The target was Cystatin-A3 from Dictyostelium discoideum.

Target sequence: MTGGISPHPINATPEIQEITNTVKEQLEKKLGTNYSIFQAISYKKQLVNGMNYFIKVKTDNGYDHIRVYEAFKGTPNLVSVQQHKSLEDDITYF

Starting binder: DFNMLRAVEQFSGLDSESDRKRFAAKIYDSYIESIKDSKYHEPYKNLNKEEFVEHLAWLLEKL

Predicted starting complex, target first:
């Protein structure tokens, strides 16, 4: 059913930023924090029975990688997060 | 074995809505069978053939 994660990061687009914004509050609640900076930098995607996005996000405290799932006719949902990343860290499957 | 990426790629190569509907109908049973035991895919189990065409088109736009 699934494709592999795309091998090369794609620069964030307005659409990806919108998806990132949609899950911002979910991440803030999960981590117990509030972000003033929450900017998508780049991402990789994976076709499943829907779409997984692995997004590098610049935050107040550095960089996080977030995994987001978007279902057909669904709202994007936060799946998982990797904190304490750098700008240079590659986006990997998680 | 059903492969969604391959299905979307084949779907994209079809010139008409009629051909896309016919293709989707041809693979529909295989698709439903492929997801029947997955909790992850629960919302898709009730997808009808017309909605499956829309699903394929949506995935194509995301690629």
């Amino acid at each position: 059913m699934t494709g592999g994660i795309s091998p090369h990061p794609i620069n964030a687009t307005p659409e990806i930023q919108e998806i990132t914004n949609t899950v911002k509050e979910q991440l803030e609640k999960k981590l117990g924090t509030n972000y003033s900076i929450f900017q998508a930098i780049s991402y990789k995607k994976q076709l499943v029975n829907g779409m997984n996005y692995f997004i590098k996000v610049k935050t107040d405290n550095g960089y996080d990688h977030i995994r987001v799932y978007e279902a057909f006719k669904g709202t994007p949902n936060l799946v998982s997060v990797q904190q304490h990343k750098s700008l240079e860290d590659d986006i990997t499957y998680f | 074995d059903f492969n969604m990426l391959r299905a979307v790629e084949q779907f994209s190569g079809l010139d008409s809505e009629s051909d896309r509907k016919r293709f989707a109908a041809k693979i529909y049973d295989s698709y439903i069978e492929s997801i029947k035991d997955s909790k992850y895919h629960e919302p898709y189990k009730n997808l009808n053939k017309e909605e499956f065409v829309e699903h394929l088109a949506w995935l194509l736009e995301k690629l």

Every structure and outcome here reflects how a prediction model saw the interface, and none was measured in a lab.

The first round tried H55D, which made the starting design a far poorer predicted binder. From the binder's third helix, H55 had hydrogen-bonded to target N49 and rested against target F72. With aspartate there, the binder could no longer be placed reliably on the target. A short, charged side chain is costly to shield from water, and it probably made a poor neighbour for the phenylalanine ring.

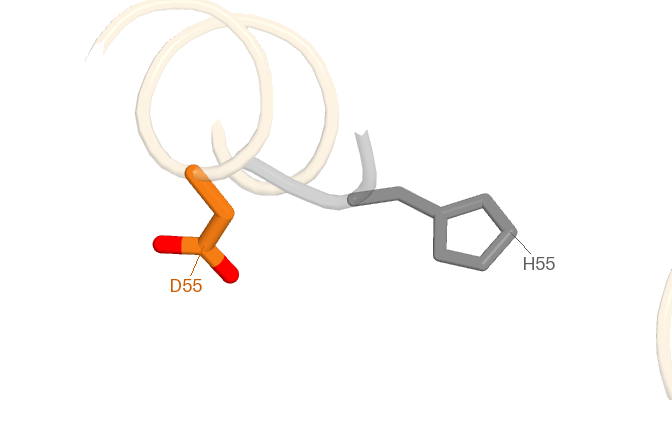
H55D with the old binder laid onto the new pose, the old side chain gray and the new one orange; target residues, blue in the close-ups, are too distant to appear here. Only one of the repeated predictions is pictured each time, with dashes for its possible hydrogen bonds; some don't hold up in repeat predictions, and the text doesn't count them.

H55M, at the same position, left the modelled interaction about as strong as before. Methionine kept the contact with target F72 but gave up the hydrogen bond to target N49, which gained one from binder H41. Binder M4, Y40 and Y44 each lost a contact. An uncharged side chain able to cover the ring was apparently enough here. The starting design remained the current lead.

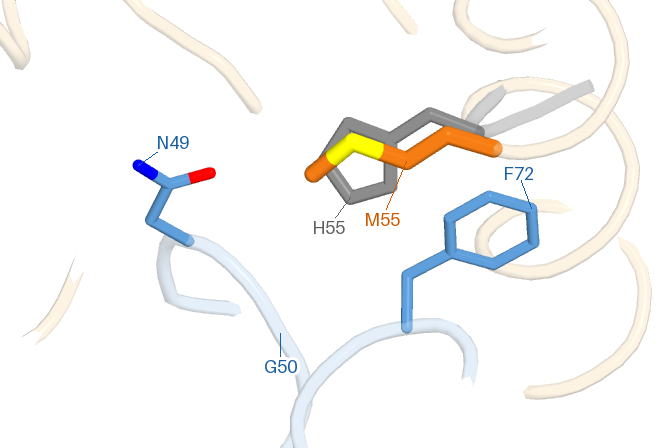
H55M beside target residues N49, G50 and F72.

With H41Y, predicted binding was also little changed. The histidine, in a binder loop, had leaned on target N49, whereas the tyrosine found no lasting partner. Binder Y40 came into contact with that asparagine, binder Y44 lost its hydrogen bond to target Y69, and binder K39 moved near target R67. The histidine's contact seemed replaceable, and the edit was not kept.

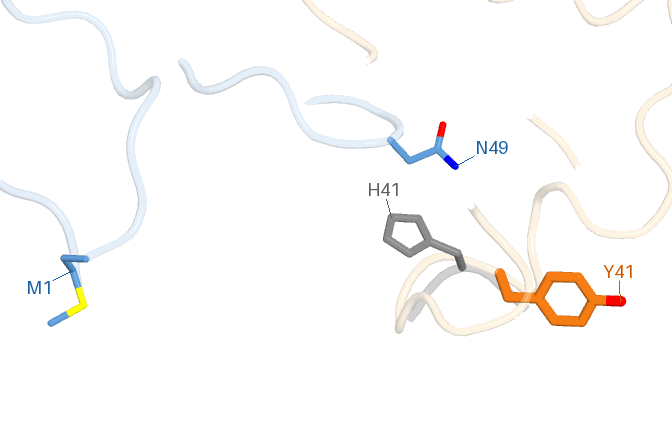
H41Y, shown with target M1 and N49.

Next came Y40M, and the modelled interaction got weaker. In the same loop, binder Y40 had lain against target Y69, but methionine made no stable contact. Binder Y44 also stopped packing against target F72, and binder L59 against target L47. The broad, rigid ring may have steadied this loop in a way that a flexible chain could not.

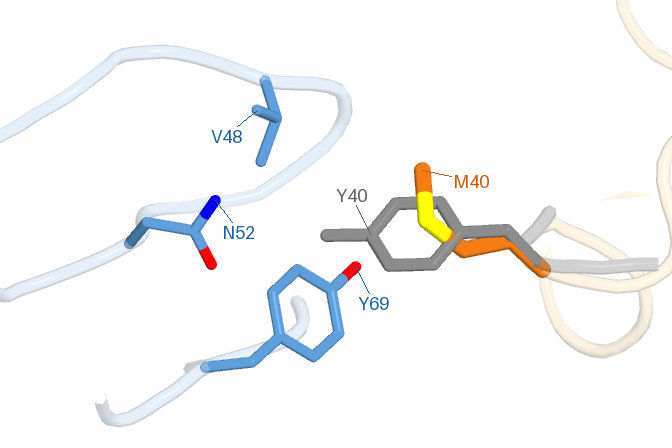
Y40M with target V48, N52 and Y69.

K62H produced a much poorer predicted binder. Near the end of the third helix, K62 had formed salt bridges with target E15 and E70, touched target M51, and hydrogen-bonded through its backbone to target K45. The histidine variant had no dependable docked position. Histidine is shorter than lysine and mostly neutral, so it likely lacked both the reach and the charge to pair with the glutamates.

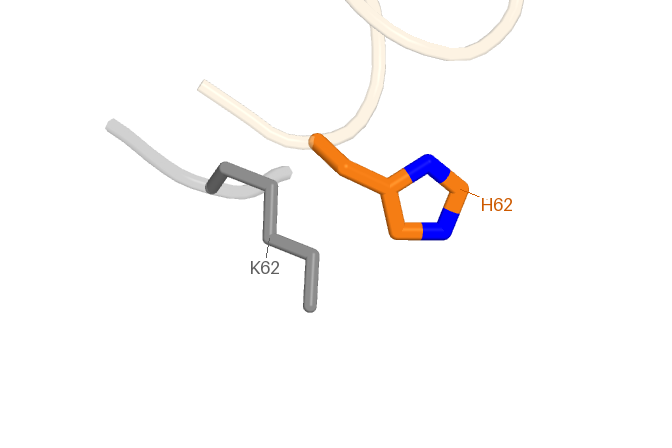
K62H, with the old binder overlaid on the new pose and no target residue near enough to draw.

In the binder's second helix, Y31N weakened the modelled interaction sharply. Y31 had both packed against target N49 and hydrogen-bonded to it, and after the edit the prediction settled on no convincing complex. Asparagine can form hydrogen bonds too, but it is much shorter and has no ring, which suggested that polarity alone could not fill this position.

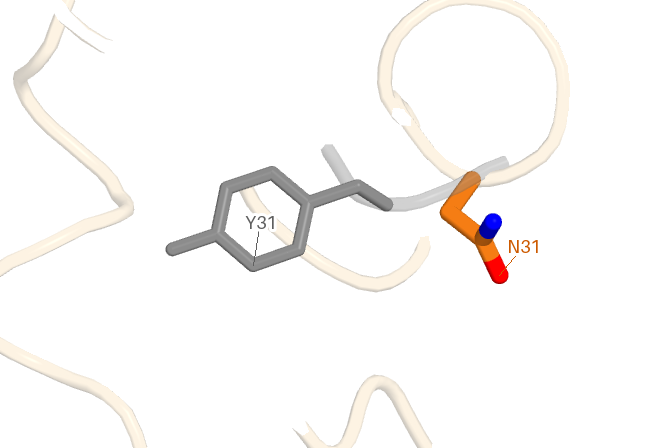
Y31N, with the old binder superposed on the new pose and no target residue within drawing range.

Y31L also gave a far poorer predicted binder. Again no trustworthy arrangement replaced the one in which binder Y31 met target N49. Leucine is hydrophobic, but branched and shorter than tyrosine, so a greasy side chain was evidently not sufficient either. The position seemed to need the reach or flat face of a ring.

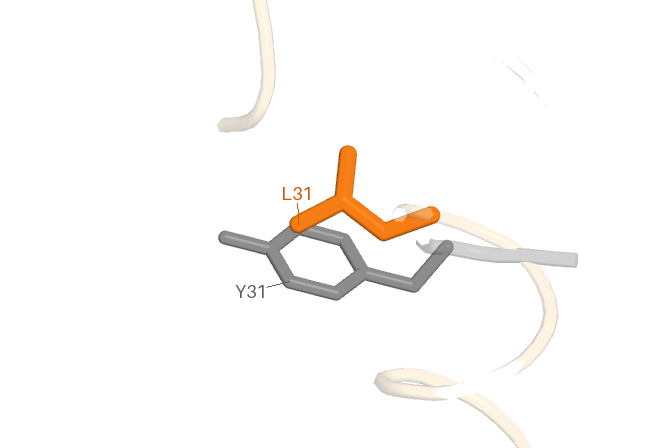
Y31L, with the old binder laid over the new pose and no target residue close enough to show.

The following round tried Y31W, and the modelled interaction got much stronger. Tryptophan kept a hydrogen bond to target N49, presumably through its ring NH, though tyrosine's packing against that residue was gone. Binder Y40 now touched the asparagine, binder K39 approached target R67, and binder Y44 lost its hydrogen bond to target Y69. The result fitted a preference for an aromatic ring, but these contacts did not explain its size. This design became the current lead.

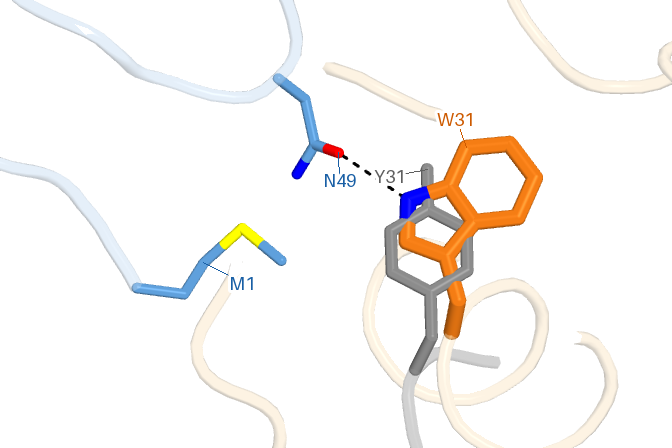
Y31W alongside target M1 and N49.

H55M was then tried on the current lead, where it made a better predicted binder. In this background H55 had packed against target N49 and F72 without a hydrogen bond, and methionine preserved both contacts, while binder W58 lost touch with target M51. On the starting design the same edit had cost position 55 a hydrogen bond. Here there was none to lose, which may be why a pliable nonpolar side chain now helped. M55 was carried forward with W31.

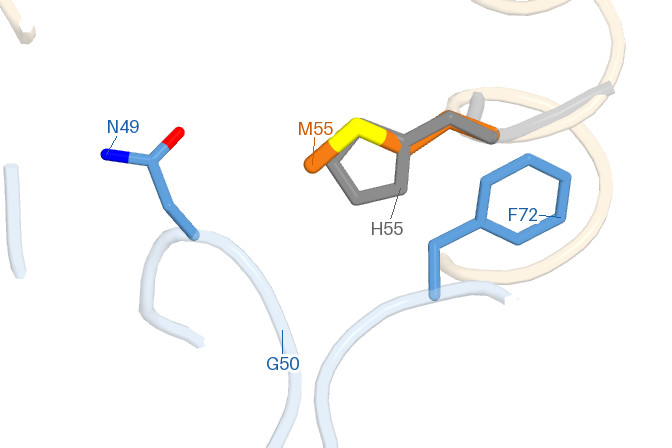
H55M on the W31 binder, with target N49, G50 and F72.

D1S, at the binder's N-terminus, strengthened the modelled interaction. Neither aspartate nor serine held a consistent contact with the target, and no contacts changed elsewhere, so the interface offered no explanation. Removing a negative charge might have mattered at a distance, but that was only a guess. The current lead now carried D1S/Y31W/H55M.

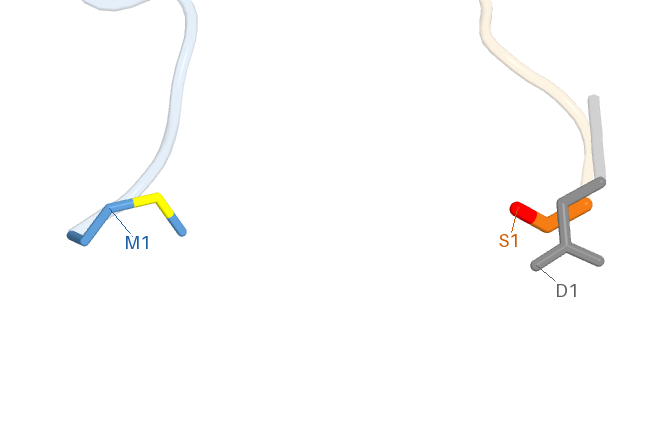
D1S, shown with target M1.

W31Y restored the original tyrosine and made a far poorer predicted binder. Tyrosine hydrogen-bonded to target N49, as tryptophan had, and packed against it as well, while binder N3 and L5 gained contacts with target T2. The added contacts therefore gave no warning of the result. Tryptophan had now outdone tyrosine in two backgrounds, and it stayed.

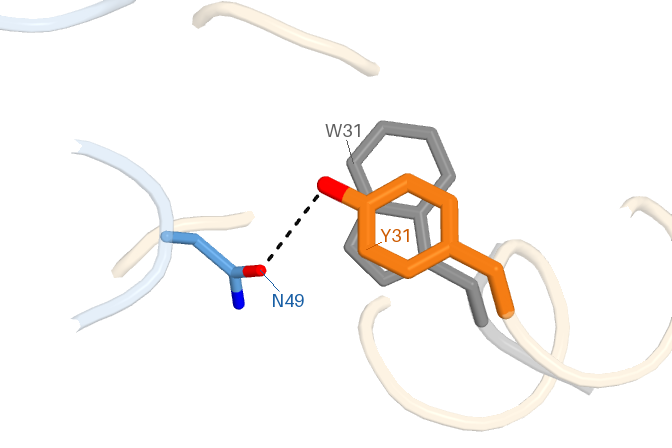
W31Y next to target N49.

After W31F, the modelled interaction was about as strong as that of the current lead. Phenylalanine replaced the hydrogen bond to target N49 with simple packing; binder L5 reached target T2, and binder Y40 slipped off target V48. The hydrogen bond thus appeared dispensable. Taken together, the variants at position 31 suggested a need for an aromatic ring without tyrosine's hydroxyl, which may have been awkward to accommodate. W31 was retained.

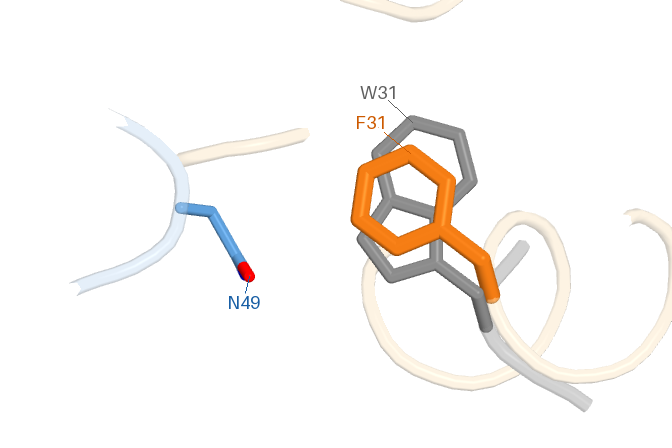
W31F next to target N49.

The modelled interaction got much weaker with M55Y. Like methionine, tyrosine lay against target N49 and F72, and it added a hydrogen bond to that asparagine's backbone. Binder Y40 also gained hydrogen bonds to the asparagine, but binder W31 lost its own, and binder M4 left target L47. The bulky ring probably forced a rearrangement around target N49 that cost more than the new bonds repaid.

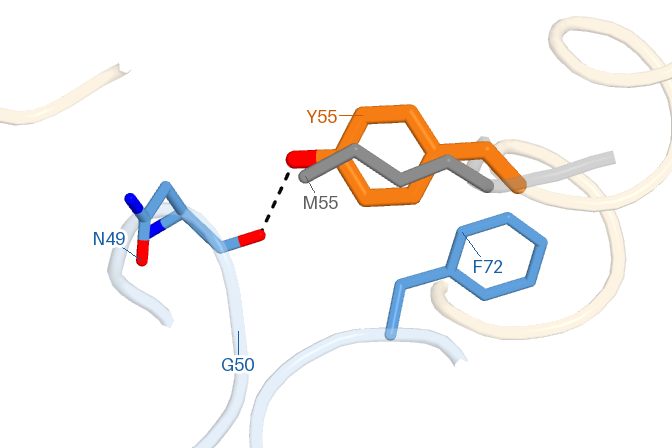
M55Y among target residues N49, G50 and F72.

I35V made no appreciable difference to predicted binding. Isoleucine, in the binder's second helix, had only grazed target N49, and valine, one carbon smaller, did the same. Binder P43 picked up target A71 as binder L5 let go of target L47. The position seemed too peripheral for so small a trim to matter, and the current lead stood.

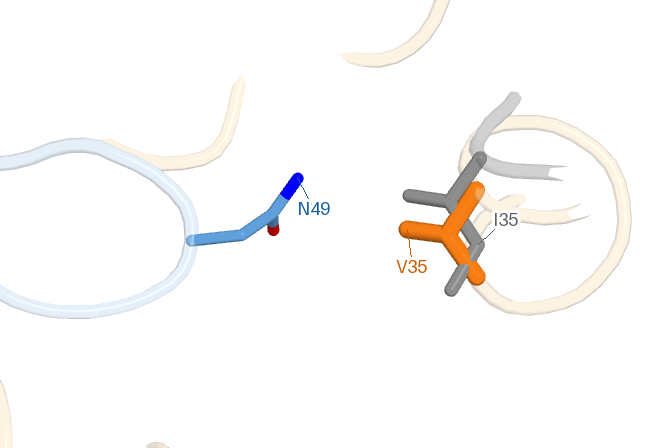
I35V, shown with target N49.

W58Y yielded a much poorer predicted binder. From the third helix, W58 had spread across target G50, E70, A71 and F72, of which tyrosine reached only F72. Contacts from the binder's first helix shifted too, with L5 moving from target L47 to target M1 and T2. Tryptophan's double ring likely mattered because it spanned two separate stretches of the target chain, which the smaller ring did not.

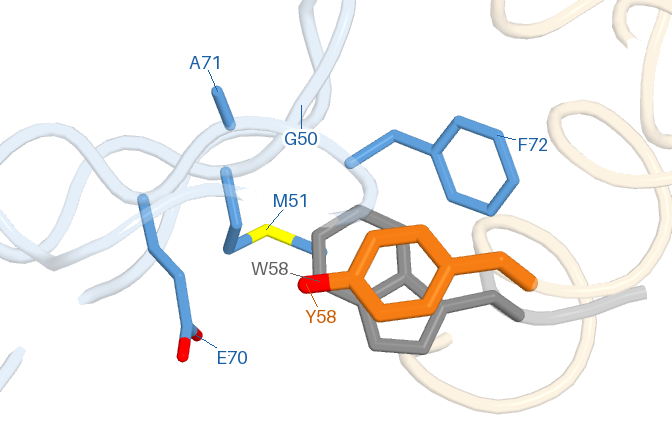
W58Y with target G50, M51, E70, A71 and F72.

With Y44I, the modelled interaction weakened greatly. Binder Y44 had reached from its loop to hydrogen-bond with the backbone of target N49 and F72, while packing against both and against target A71. Isoleucine merely brushed N49 and F72. Binder Y40 also lost its hold on target V48 and N49, although binder H41 moved onto the asparagine. A short, branched side chain without a hydroxyl presumably could not tie the two target loops together.

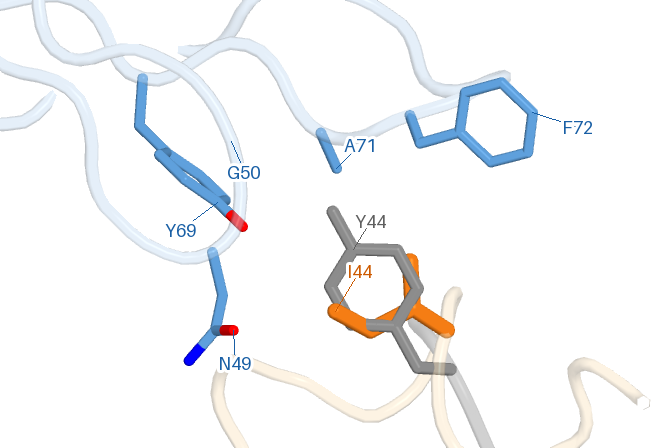
Y44I with target N49, G50, Y69, A71 and F72.

K39E reversed a charge in the same binder loop and gave a poorer predicted binder. K39 had sat near target R67, another positive residue, so a glutamate might have been expected to form a salt bridge. It made no persistent target contact, however, and the only gain was between binder P43 and target A71. The contacts left the decline unexplained, and the lysine was kept.

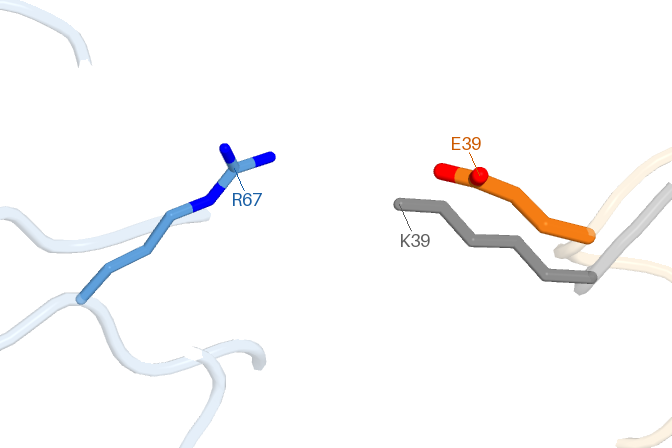
K39E, shown with target R67.

K26R left predicted binding essentially where it was. Neither lysine nor arginine at this second-helix position engaged the target steadily. Elsewhere, binder F2 and P43 gained contacts while binder L5 and L59 each lost one. A swap that preserved charge away from the interface apparently had little to act on, and it was not adopted.

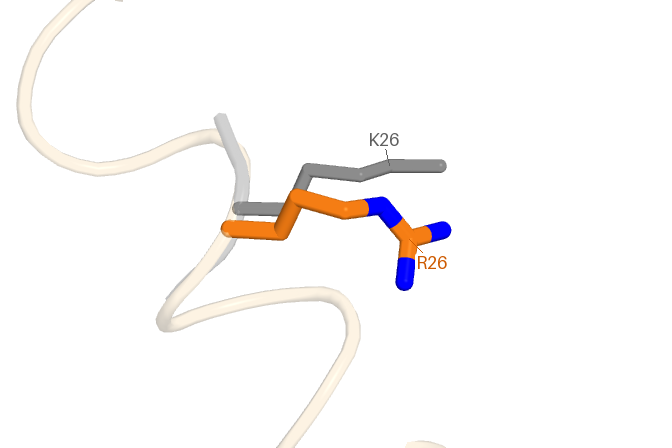
K26R, with no target residue near enough to be drawn.

The best design overall was D1S/Y31W/H55M, a far better predicted binder than the start, with a confidently modelled interface.

Final binder: SFNMLRAVEQFSGLDSESDRKRFAAKIYDSWIESIKDSKYHEPYKNLNKEEFVEMLAWLLEKL

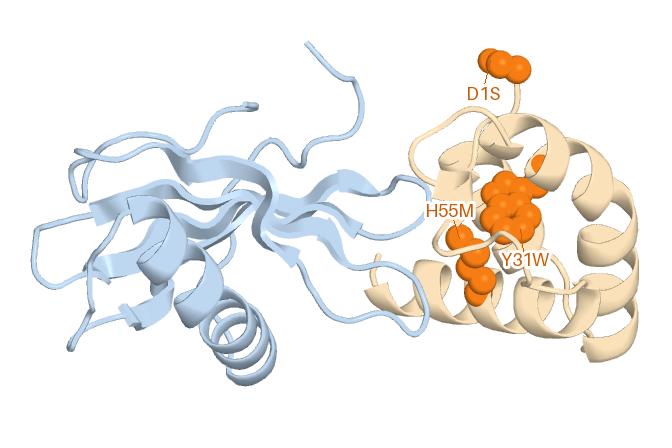
The whole final complex, with the target in pale blue, the binder in pale orange and the side chains changed by D1S/Y31W/H55M as orange spheres.

The predictions favored a binder that gripped two target loops, one around N49 and one around F72, with well-fitted aromatic and nonpolar side chains. Binder Y44 and W58 each spanned both loops, the tyrosine adding hydrogen bonds to the target backbone and the tryptophan supplying breadth. Binder position 31 did best with tryptophan or phenylalanine beside target N49. Position 55 preferred methionine once W31 was present, and position 40 preferred tyrosine to methionine against target Y69. At binder position 62, the predictions favored a long, positive lysine reaching target E15 and E70, and at position 1 they favored serine over aspartate for no visible reason. Binder M4, L5, V8, L59 and L63 gathered around target L47, and binder E54 paired with target K73, though no edit tested these positions.

The binder edits to avoid, by the same predictions, were aspartate or tyrosine at 55; asparagine, leucine or tyrosine at 31; smaller replacements such as isoleucine at 44 and tyrosine at 58; histidine at 62; and glutamate at 39. Side-chain size and shape around the two target loops appeared to count for more than extra hydrogen bonds.